The target was a DUF2442 domain-containing protein from unclassified Candidatus Hydrogenedentes, possibly a single domain of it, and the binder was a nanobody. All structures and binding effects described here are computed predictions, not experimental findings.

Target sequence: MIRIVEAKAHDDYTVSLVFEDGVQGVVDLSHLKDKGLFHAWSDKTFFLSLQLGGDGALRWGEDIEICPDALYLRVTGKTPEDLFSIPIPETTHA

Starting nanobody: QVQLQESGGGLVQAGGSLRLSCAASGSNISNNYMGWYRQAPGKQREFVAISYGERTKYAGSVKGRFTISRDNAKNTVYLQMNSLEPEDTAVYYCNVDQGWLRYWGQGTQVTVSA

A model of the two together, with the target as the first chain:
Amino acid sequence: MIRIVEAKAHDDYTVSLVFEDGVQGVVDLSHLKDKGLFHAWSDKTFFLSLQLGGDGALRWGEDIEICPDALYLRVTGKTPEDLFSIPIPETTHA
Amino acid sequence: QVQLQESGGGLVQAGGSLRLSCAASGSNISNNYMGWYRQAPGKQREFVAISYGERTKYAGSVKGRFTISRDNAKNTVYLQMNSLEPEDTAVYYCNVDQGWLRYWGQGTQVTVSA
């Protein structure tokens, strides 16, 4: 729903983020690195290869995509209900 | 492992209707965000609709024409698309956001002819 417009991974398993509404923050993802698909992050070079997906989500390779809404809640402390109040760009002529 | 299977796409004339389905396995949709996105050739994947519990939200371009719904007993989410226009032509993707991860279906093509 909300899109990430800038992202950078760091050596300490944190990610700096800028969202399309101007919200910014740093999220610590180190608690995930040994879980399921996130085990691939044990290769630090792979973790640092973070890319933005076409939907404004974070991607690593083909299999890992982190939901931007979950990151937004973590950065802002907002509730899931608050996500439904966030403006979405409506049209190309808006 | 979370898997999503989309169905219901096809060719339809402008003004027509389609109903897309997305069956989930490996995830319980009742406690997760379920959504629909679409991607036209040469464009970024764009938001269409999202459902969480009883709440829904739509992109402005589809509001009033499209309805997201879910059947928790069948672990399935739907997109009812009415009053289709040629600009609705795209591959439609279902997604589930479970914990931190976003999972996608393979997509279903919707083509709206003038």

Residues are numbered sequentially along each chain, not by an antibody scheme. The starting design set Tyr33 of CDR1 and Ile50, Tyr52, Arg55 and Lys57 of CDR2 around the target's Phe84, with Arg55 forming a salt bridge to target Glu81. In CDR3, Trp100 and Arg102 made backbone hydrogen bonds with target Cys67 and Glu65, respectively, and Leu101 lay against target Phe38. Each candidate was built from the best design so far, called the reference, and compared with it.

## Candidate 1: K57H

Lys57 in CDR2 rested against the target's Met1, Phe84 and Ile88 and hydrogen-bonded to the backbone of Phe84 and Ile86. On the prediction, I'd call K57H a loss for binding. The variant had no reliable pose. A shorter histidine may have been unable to reach those backbone groups.

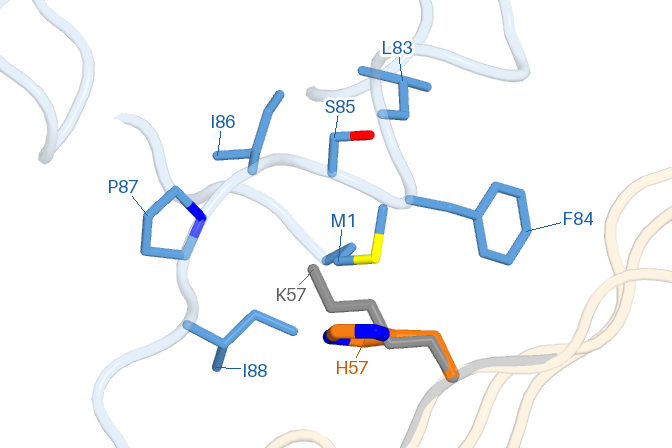
K57H laid onto the earlier design's pose near target Met1, Phe84, Ile86 and Ile88, with the old side chain gray, the new one orange and target residues blue. The close-ups each come from a single predicted structure, whose polar contacts are dashed; the text follows the consensus of the predictions, so the two can differ.

## Candidate 2: Y33F

Tyr33 in CDR1 sat against target Pro80, Leu83 and Phe84. Y33F improved predicted affinity and became the reference. Phenylalanine kept the same neighbors, although binder Arg45 now came near the like-charged target Arg59. This nonpolar patch probably suited a ring without a hydroxyl, which is costly to bury unless it finds a partner.

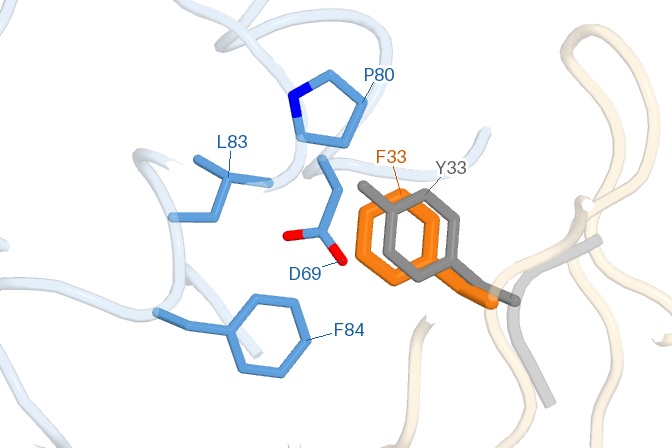
Y33F beside target Asp69, Pro80, Leu83 and Phe84.

## Candidate 3: N28T

Asn28 in CDR1 had no lasting contact with the target. Between the reference and the N28T variant, neither was predicted to be the better binder. Threonine also stayed clear of the target, as fits a neutral exchange of small polar residues, and was not kept.

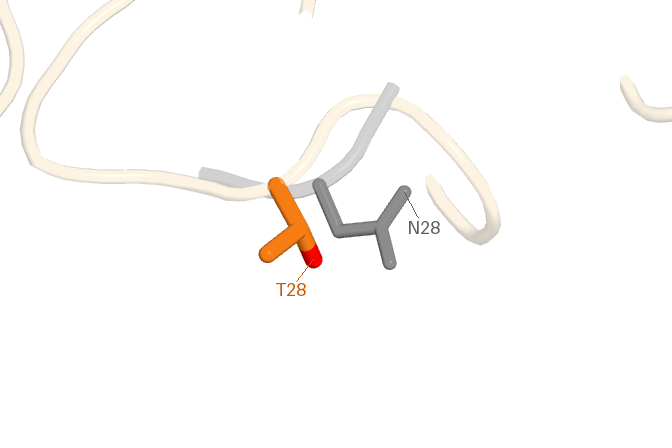
N28T, with no target residue near enough to draw.

## Candidate 4: R55L, K57H, D97V and W100L

In the reference's CDR2, Arg55 touched target Phe84, and Lys57 touched Met1, Phe84 and Ile88. In CDR3, Asp97 lay on target Cys67 near the like-charged Asp69, while Trp100 contacted Leu29, Leu32, Ala70, Leu71 and Arg74. The predicted call for these substitutions was greatly enhanced binding, and all four entered the reference.

Leu55 spread across target Pro80, Glu81 and Phe84, and His57 held Met1 and Phe84. Val97 stayed on Cys67 without bringing a negative charge near Asp69. Leu100 gave up Leu29 and Leu32 for Ile66, keeping its other partners and its backbone bond to Cys67. Binder Phe33 left Pro80 and gained Asp69, Ala70 and Leu73, while the binder's Tyr37 lost a hydrogen bond to target Met1 and its Gln44 parted from Gly54. Less repulsion and better nonpolar fit are plausible reasons, but no single substitution can be credited, and K57H alone had been unfavorable in the starting design.

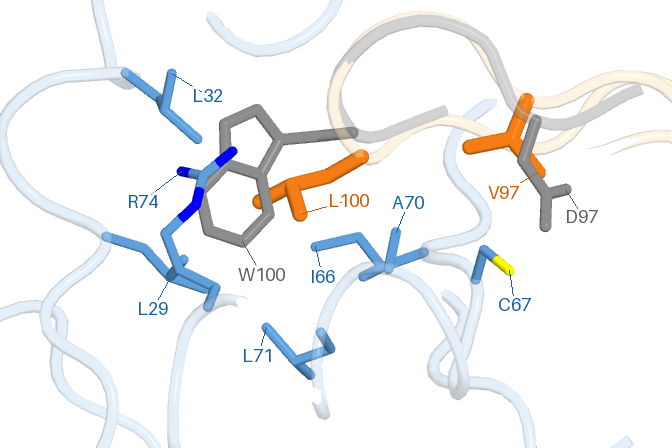
W100L and D97V among target Leu29, Leu32, Ile66, Cys67, Ala70, Leu71 and Arg74.

## Candidate 5: F33Y, E54T, L55Y and V97D

Binder Phe33 contacted target Asp69, Ala70, Leu73, Leu83 and Phe84. In CDR2, Glu54 had no regular partner and Leu55 covered Pro80, Glu81 and Phe84, while Val97 touched Cys67. Predicted binding after these substitutions was far worse than that of the reference, and no dependable pose emerged. Restoring the hydroxyl at position 33 and the charge at 97 may have contributed, but their effects could not be separated from the rest.

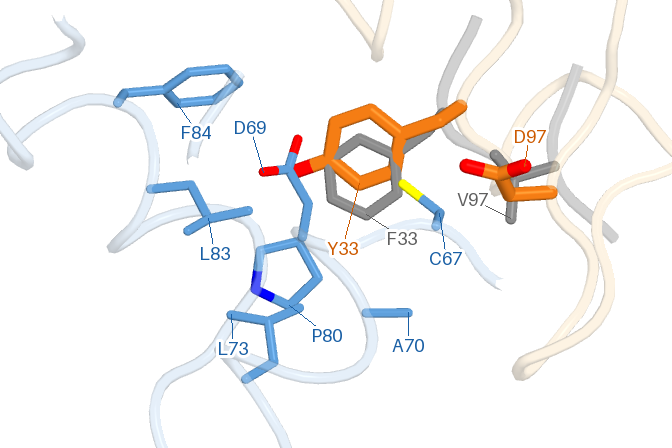
F33Y and V97D near target Cys67, Asp69, Leu73, Leu83 and Phe84.

## Candidate 6: I29V

Ile29 in CDR1 made no consistent target contact. I'd call I29V neutral for predicted binding, and the reference stood. Valine was likewise out of contact, so losing a methylene group here seemed to matter little.

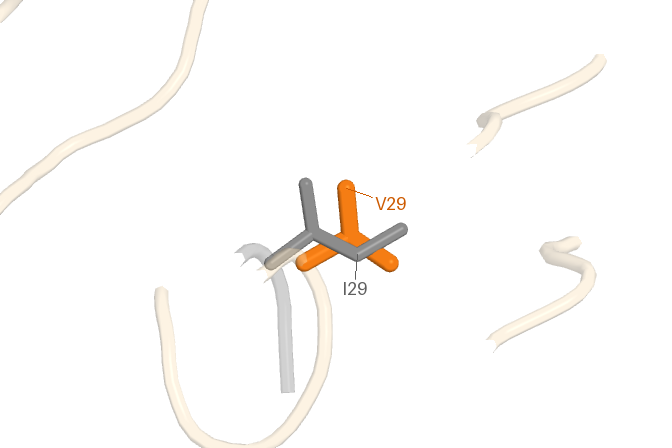
I29V, with no target residue within drawing range.

## Candidate 7: N31I

Asn31, also in CDR1, had no stable partner on the target. N31I weakened predicted affinity. Isoleucine found no partner either, while binder Phe33 lost target Ala70 and binder Arg102 stopped packing against Cys67. An indirect shift in how the loops sat is possible, though the contacts did not establish a cause.

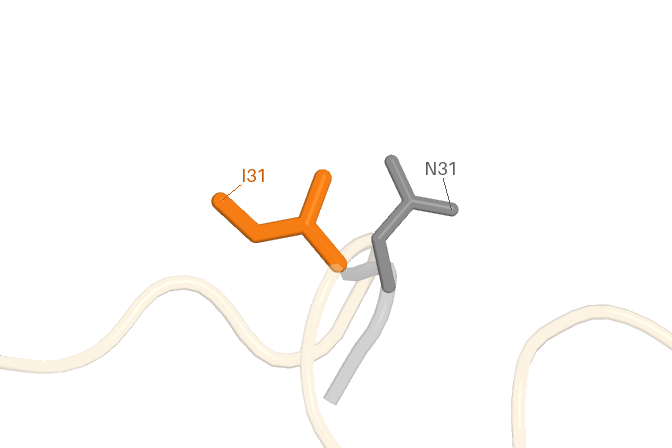
N31I, with no target residue close enough to show.

## Candidate 8: H57I and G99L

Binder His57 lay against target Met1 and Phe84, and Gly99 in CDR3 only grazed Ala70. Of the two designs, the reference was predicted to be by far the better binder. Ile57 kept the same partners, Leu99 merely brushed target Leu32 and Phe38, and binder Leu101 gained Leu37. These contacts did not explain the drop. CDR3 may have needed the backbone freedom of glycine, but neither substitution was tested alone.

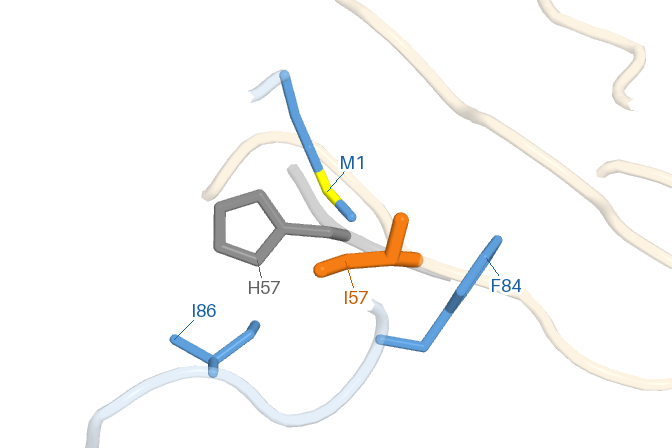
H57I beside target Met1, Phe84 and Ile86.

## Candidate 9: N32D

The binder's Asn32, next to Phe33, did not regularly touch the target. The predicted call for N32D was reduced binding. Aspartate made no steady contact, and the Phe33 contact with target Ala70 and the Arg102 packing on Cys67 again disappeared. The added charge may have unsettled CDR1 or been unwelcome facing an acidic target.

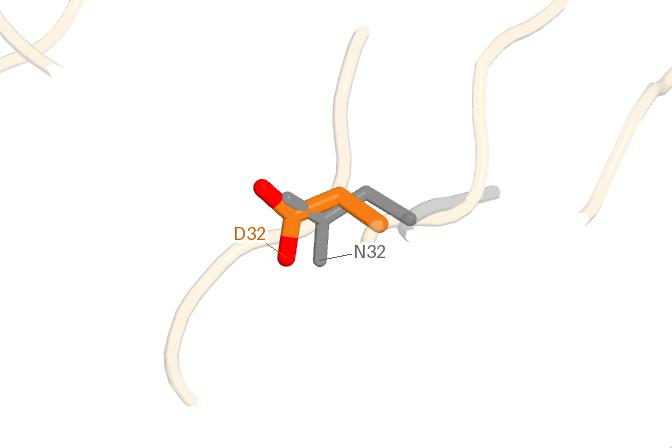
N32D, with no target residue near enough to appear.

## Candidate 10: F33S, Y52F, L55T and L100H

Binder Phe33, Tyr52 and Leu55 all met target Phe84, the latter two also touching Pro80, while Leu100 nestled against Ile66, Ala70, Leu71 and Arg74. Binding after these substitutions was predicted to be far poorer than the reference's. The variant could not be placed with confidence. Serine, threonine and histidine brought polar groups to both main nonpolar patches, a likely cost, though the share of each substitution was unknown.

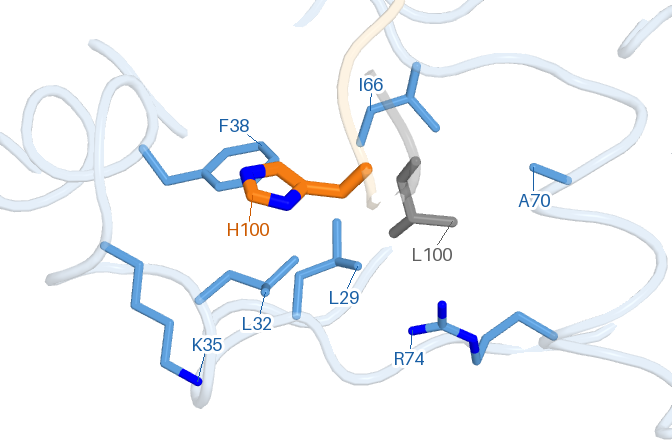
L100H laid onto the earlier design's pose, near target Leu29, Leu32, Phe38, Ile66, Ala70 and Arg74.

## Candidate 11: N28T

Binder Asn28 still had no persistent target contact in the current reference. I'd call N28T neutral here too, as far as the prediction went. Threonine again made no lasting contact, which probably explains the lack of effect, and it was not adopted.

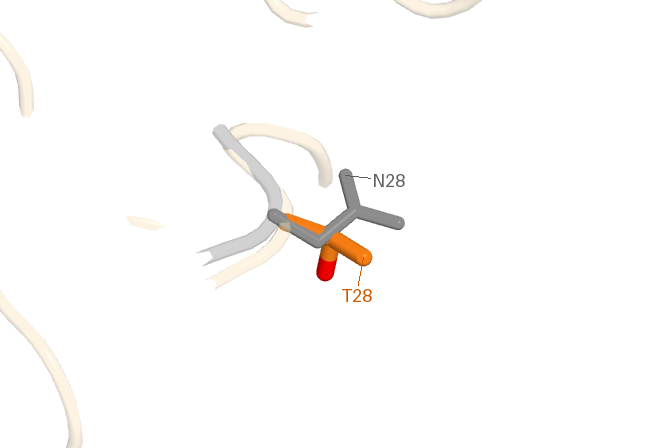
N28T, with no target residue in range to be drawn.

## Candidate 12: Y52F, V97P, L100M and R102S

Binder Tyr52 touched target Pro80 and Phe84, Val97 touched Cys67, and Leu100 occupied the site beside Ile66 and Leu71. Arg102 formed salt bridges with target Asp55 and Glu65, as well as its backbone bond to Glu65. These substitutions sharply weakened predicted affinity and left no credible pose. Serine could not preserve the salt bridges, and proline may have distorted CDR3, but neither explanation was tested separately.

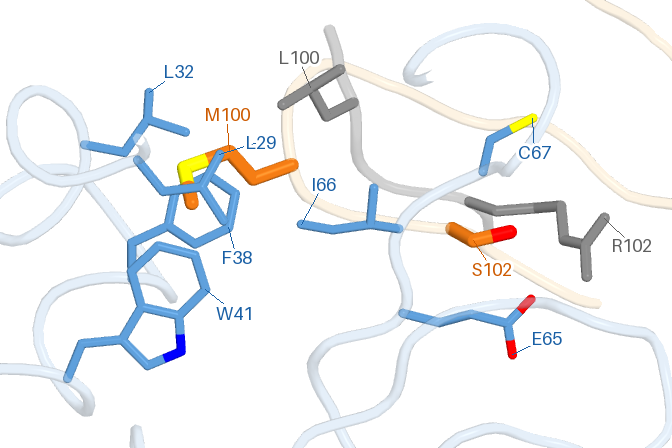
L100M and R102S laid onto the earlier design's pose, near target Leu32, Phe38, Glu65, Ile66 and Cys67.

## Candidate 13: F33Y, I50K, V97I and L101Y

Binder Phe33 spanned the patch from target Asp69 to Phe84, and Ile50 met Met1 and Phe84. In CDR3, Val97 lay on Cys67 and Leu101 on Phe38 and Ile64. Of the reference and this variant, the predictions strongly favored the reference. With no trustworthy pose, the cause remained open. Lysine may have put a charge into a nonpolar contact, and the other three residues added bulk where space could have been tight.

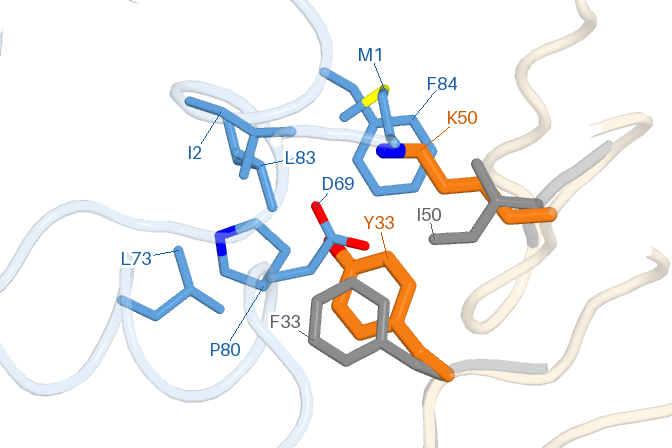
F33Y and I50K laid onto the earlier design's pose, near target Met1, Asp69, Leu73, Leu83 and Phe84.

## Candidate 14: F33M, L55Y, V97H and L100W

Binder Phe33 and Leu55 flanked target Phe84, while Val97 and Leu100 met the stretch around Cys67. The predicted call was greatly reduced binding, with no well-defined pose. Larger side chains at 55, 97 and 100 may have crowded the interface as position 33 lost its ring. Tryptophan at 100 had been accommodated in earlier designs, so it could not be blamed alone.

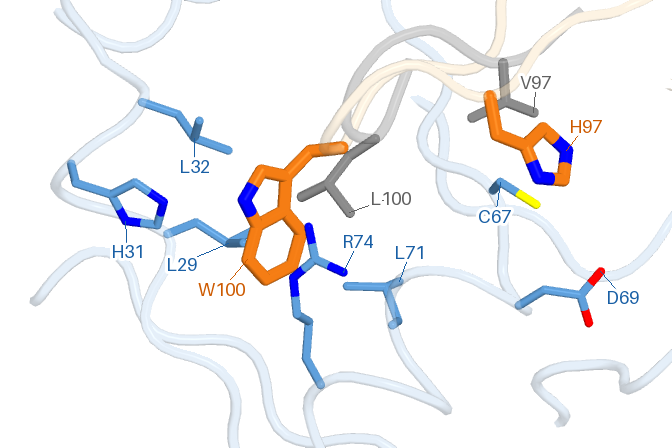
L100W and V97H near target Leu29, Leu32, Cys67, Asp69, Leu71 and Arg74.

## Candidate 15: N28T and N31I

Neither Asn28 nor Asn31 in CDR1 held a steady target contact. Predicted binding after the paired substitutions was better than that of the reference, and both were carried forward. The new residues stayed out of contact, but binder Gln1 gained target Leu37, and binder Tyr37 recovered its hydrogen bond to the Met1 backbone. Separately, N28T had been neutral and N31I unfavorable. Together they may have altered the shape of CDR1, although the contacts offered no direct explanation.

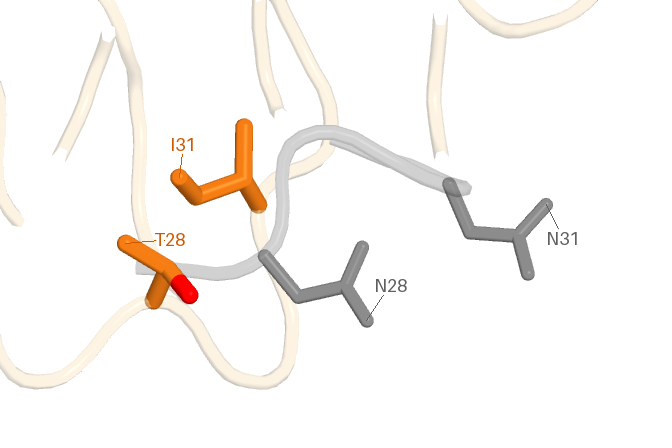
N28T and N31I, with the old binder laid onto the new pose and no target residue close enough to draw.

## Candidate 16: Y52R

Tyr52 in CDR2 rested on target Pro80 and Phe84. I'd call Y52R a predicted loss for binding, and it was not kept. Arginine held Pro80 but lost Phe84, suggesting that a flexible, charged side chain covered this patch less well than an aromatic ring.

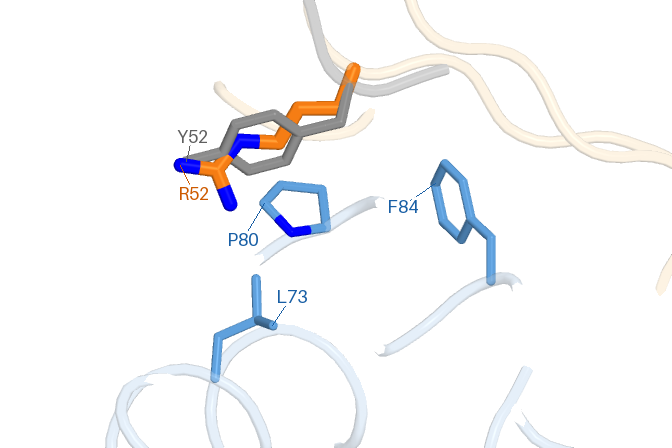
Y52R beside target Leu73, Pro80 and Phe84.

## The final design and what the target favored

Candidate 15 was the best overall, carrying N28T, N31I, Y33F, R55L, K57H, D97V and W100L. It was predicted to bind far better than the starting design, and its interface was modelled with confidence.

Final nanobody: QVQLQESGGGLVQAGGSLRLSCAASGSTISINFMGWYRQAPGKQREFVAISYGELTHYAGSVKGRFTISRDNAKNTVYLQMNSLEPEDTAVYYCNVVQGLLRYWGQGTQVTVSA

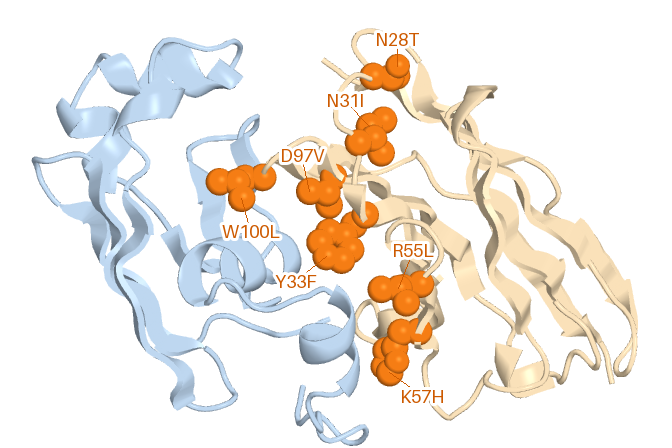
The whole final complex, with the target pale blue, the binder pale orange and side chains that differ from the start as orange spheres.

The predictions favored a largely nonpolar cover over the target's helical Pro80, Leu83 and Phe84. Single substitutions supported phenylalanine over tyrosine at binder position 33 and tyrosine over arginine at 52. Ile50, Leu55 and His57 completed that cover, though histidine was favored only in combination.

Along the target's Glu65 to Arg74, the favored CDR3 had a small, uncharged Val97 on Cys67, Leu100 against Ile66, Ala70 and Leu71, and Leu101 on Phe38 and Ile64. Backbone hydrogen bonds from binder positions 100 and 102 held the loop, and Arg102 supplied a positive charge for target Asp55 and Glu65. The evidence for these side chains came from grouped substitutions and modelled contacts, so it was less specific.

The predictions argued against aspartate at binder position 32 and isoleucine at 31 without Thr28. Less directly, they discouraged an acid near target Asp69, polar or charged replacements in the nonpolar patches, extra bulk at binder positions 55, 97 and 99 to 101, and removal of Arg102.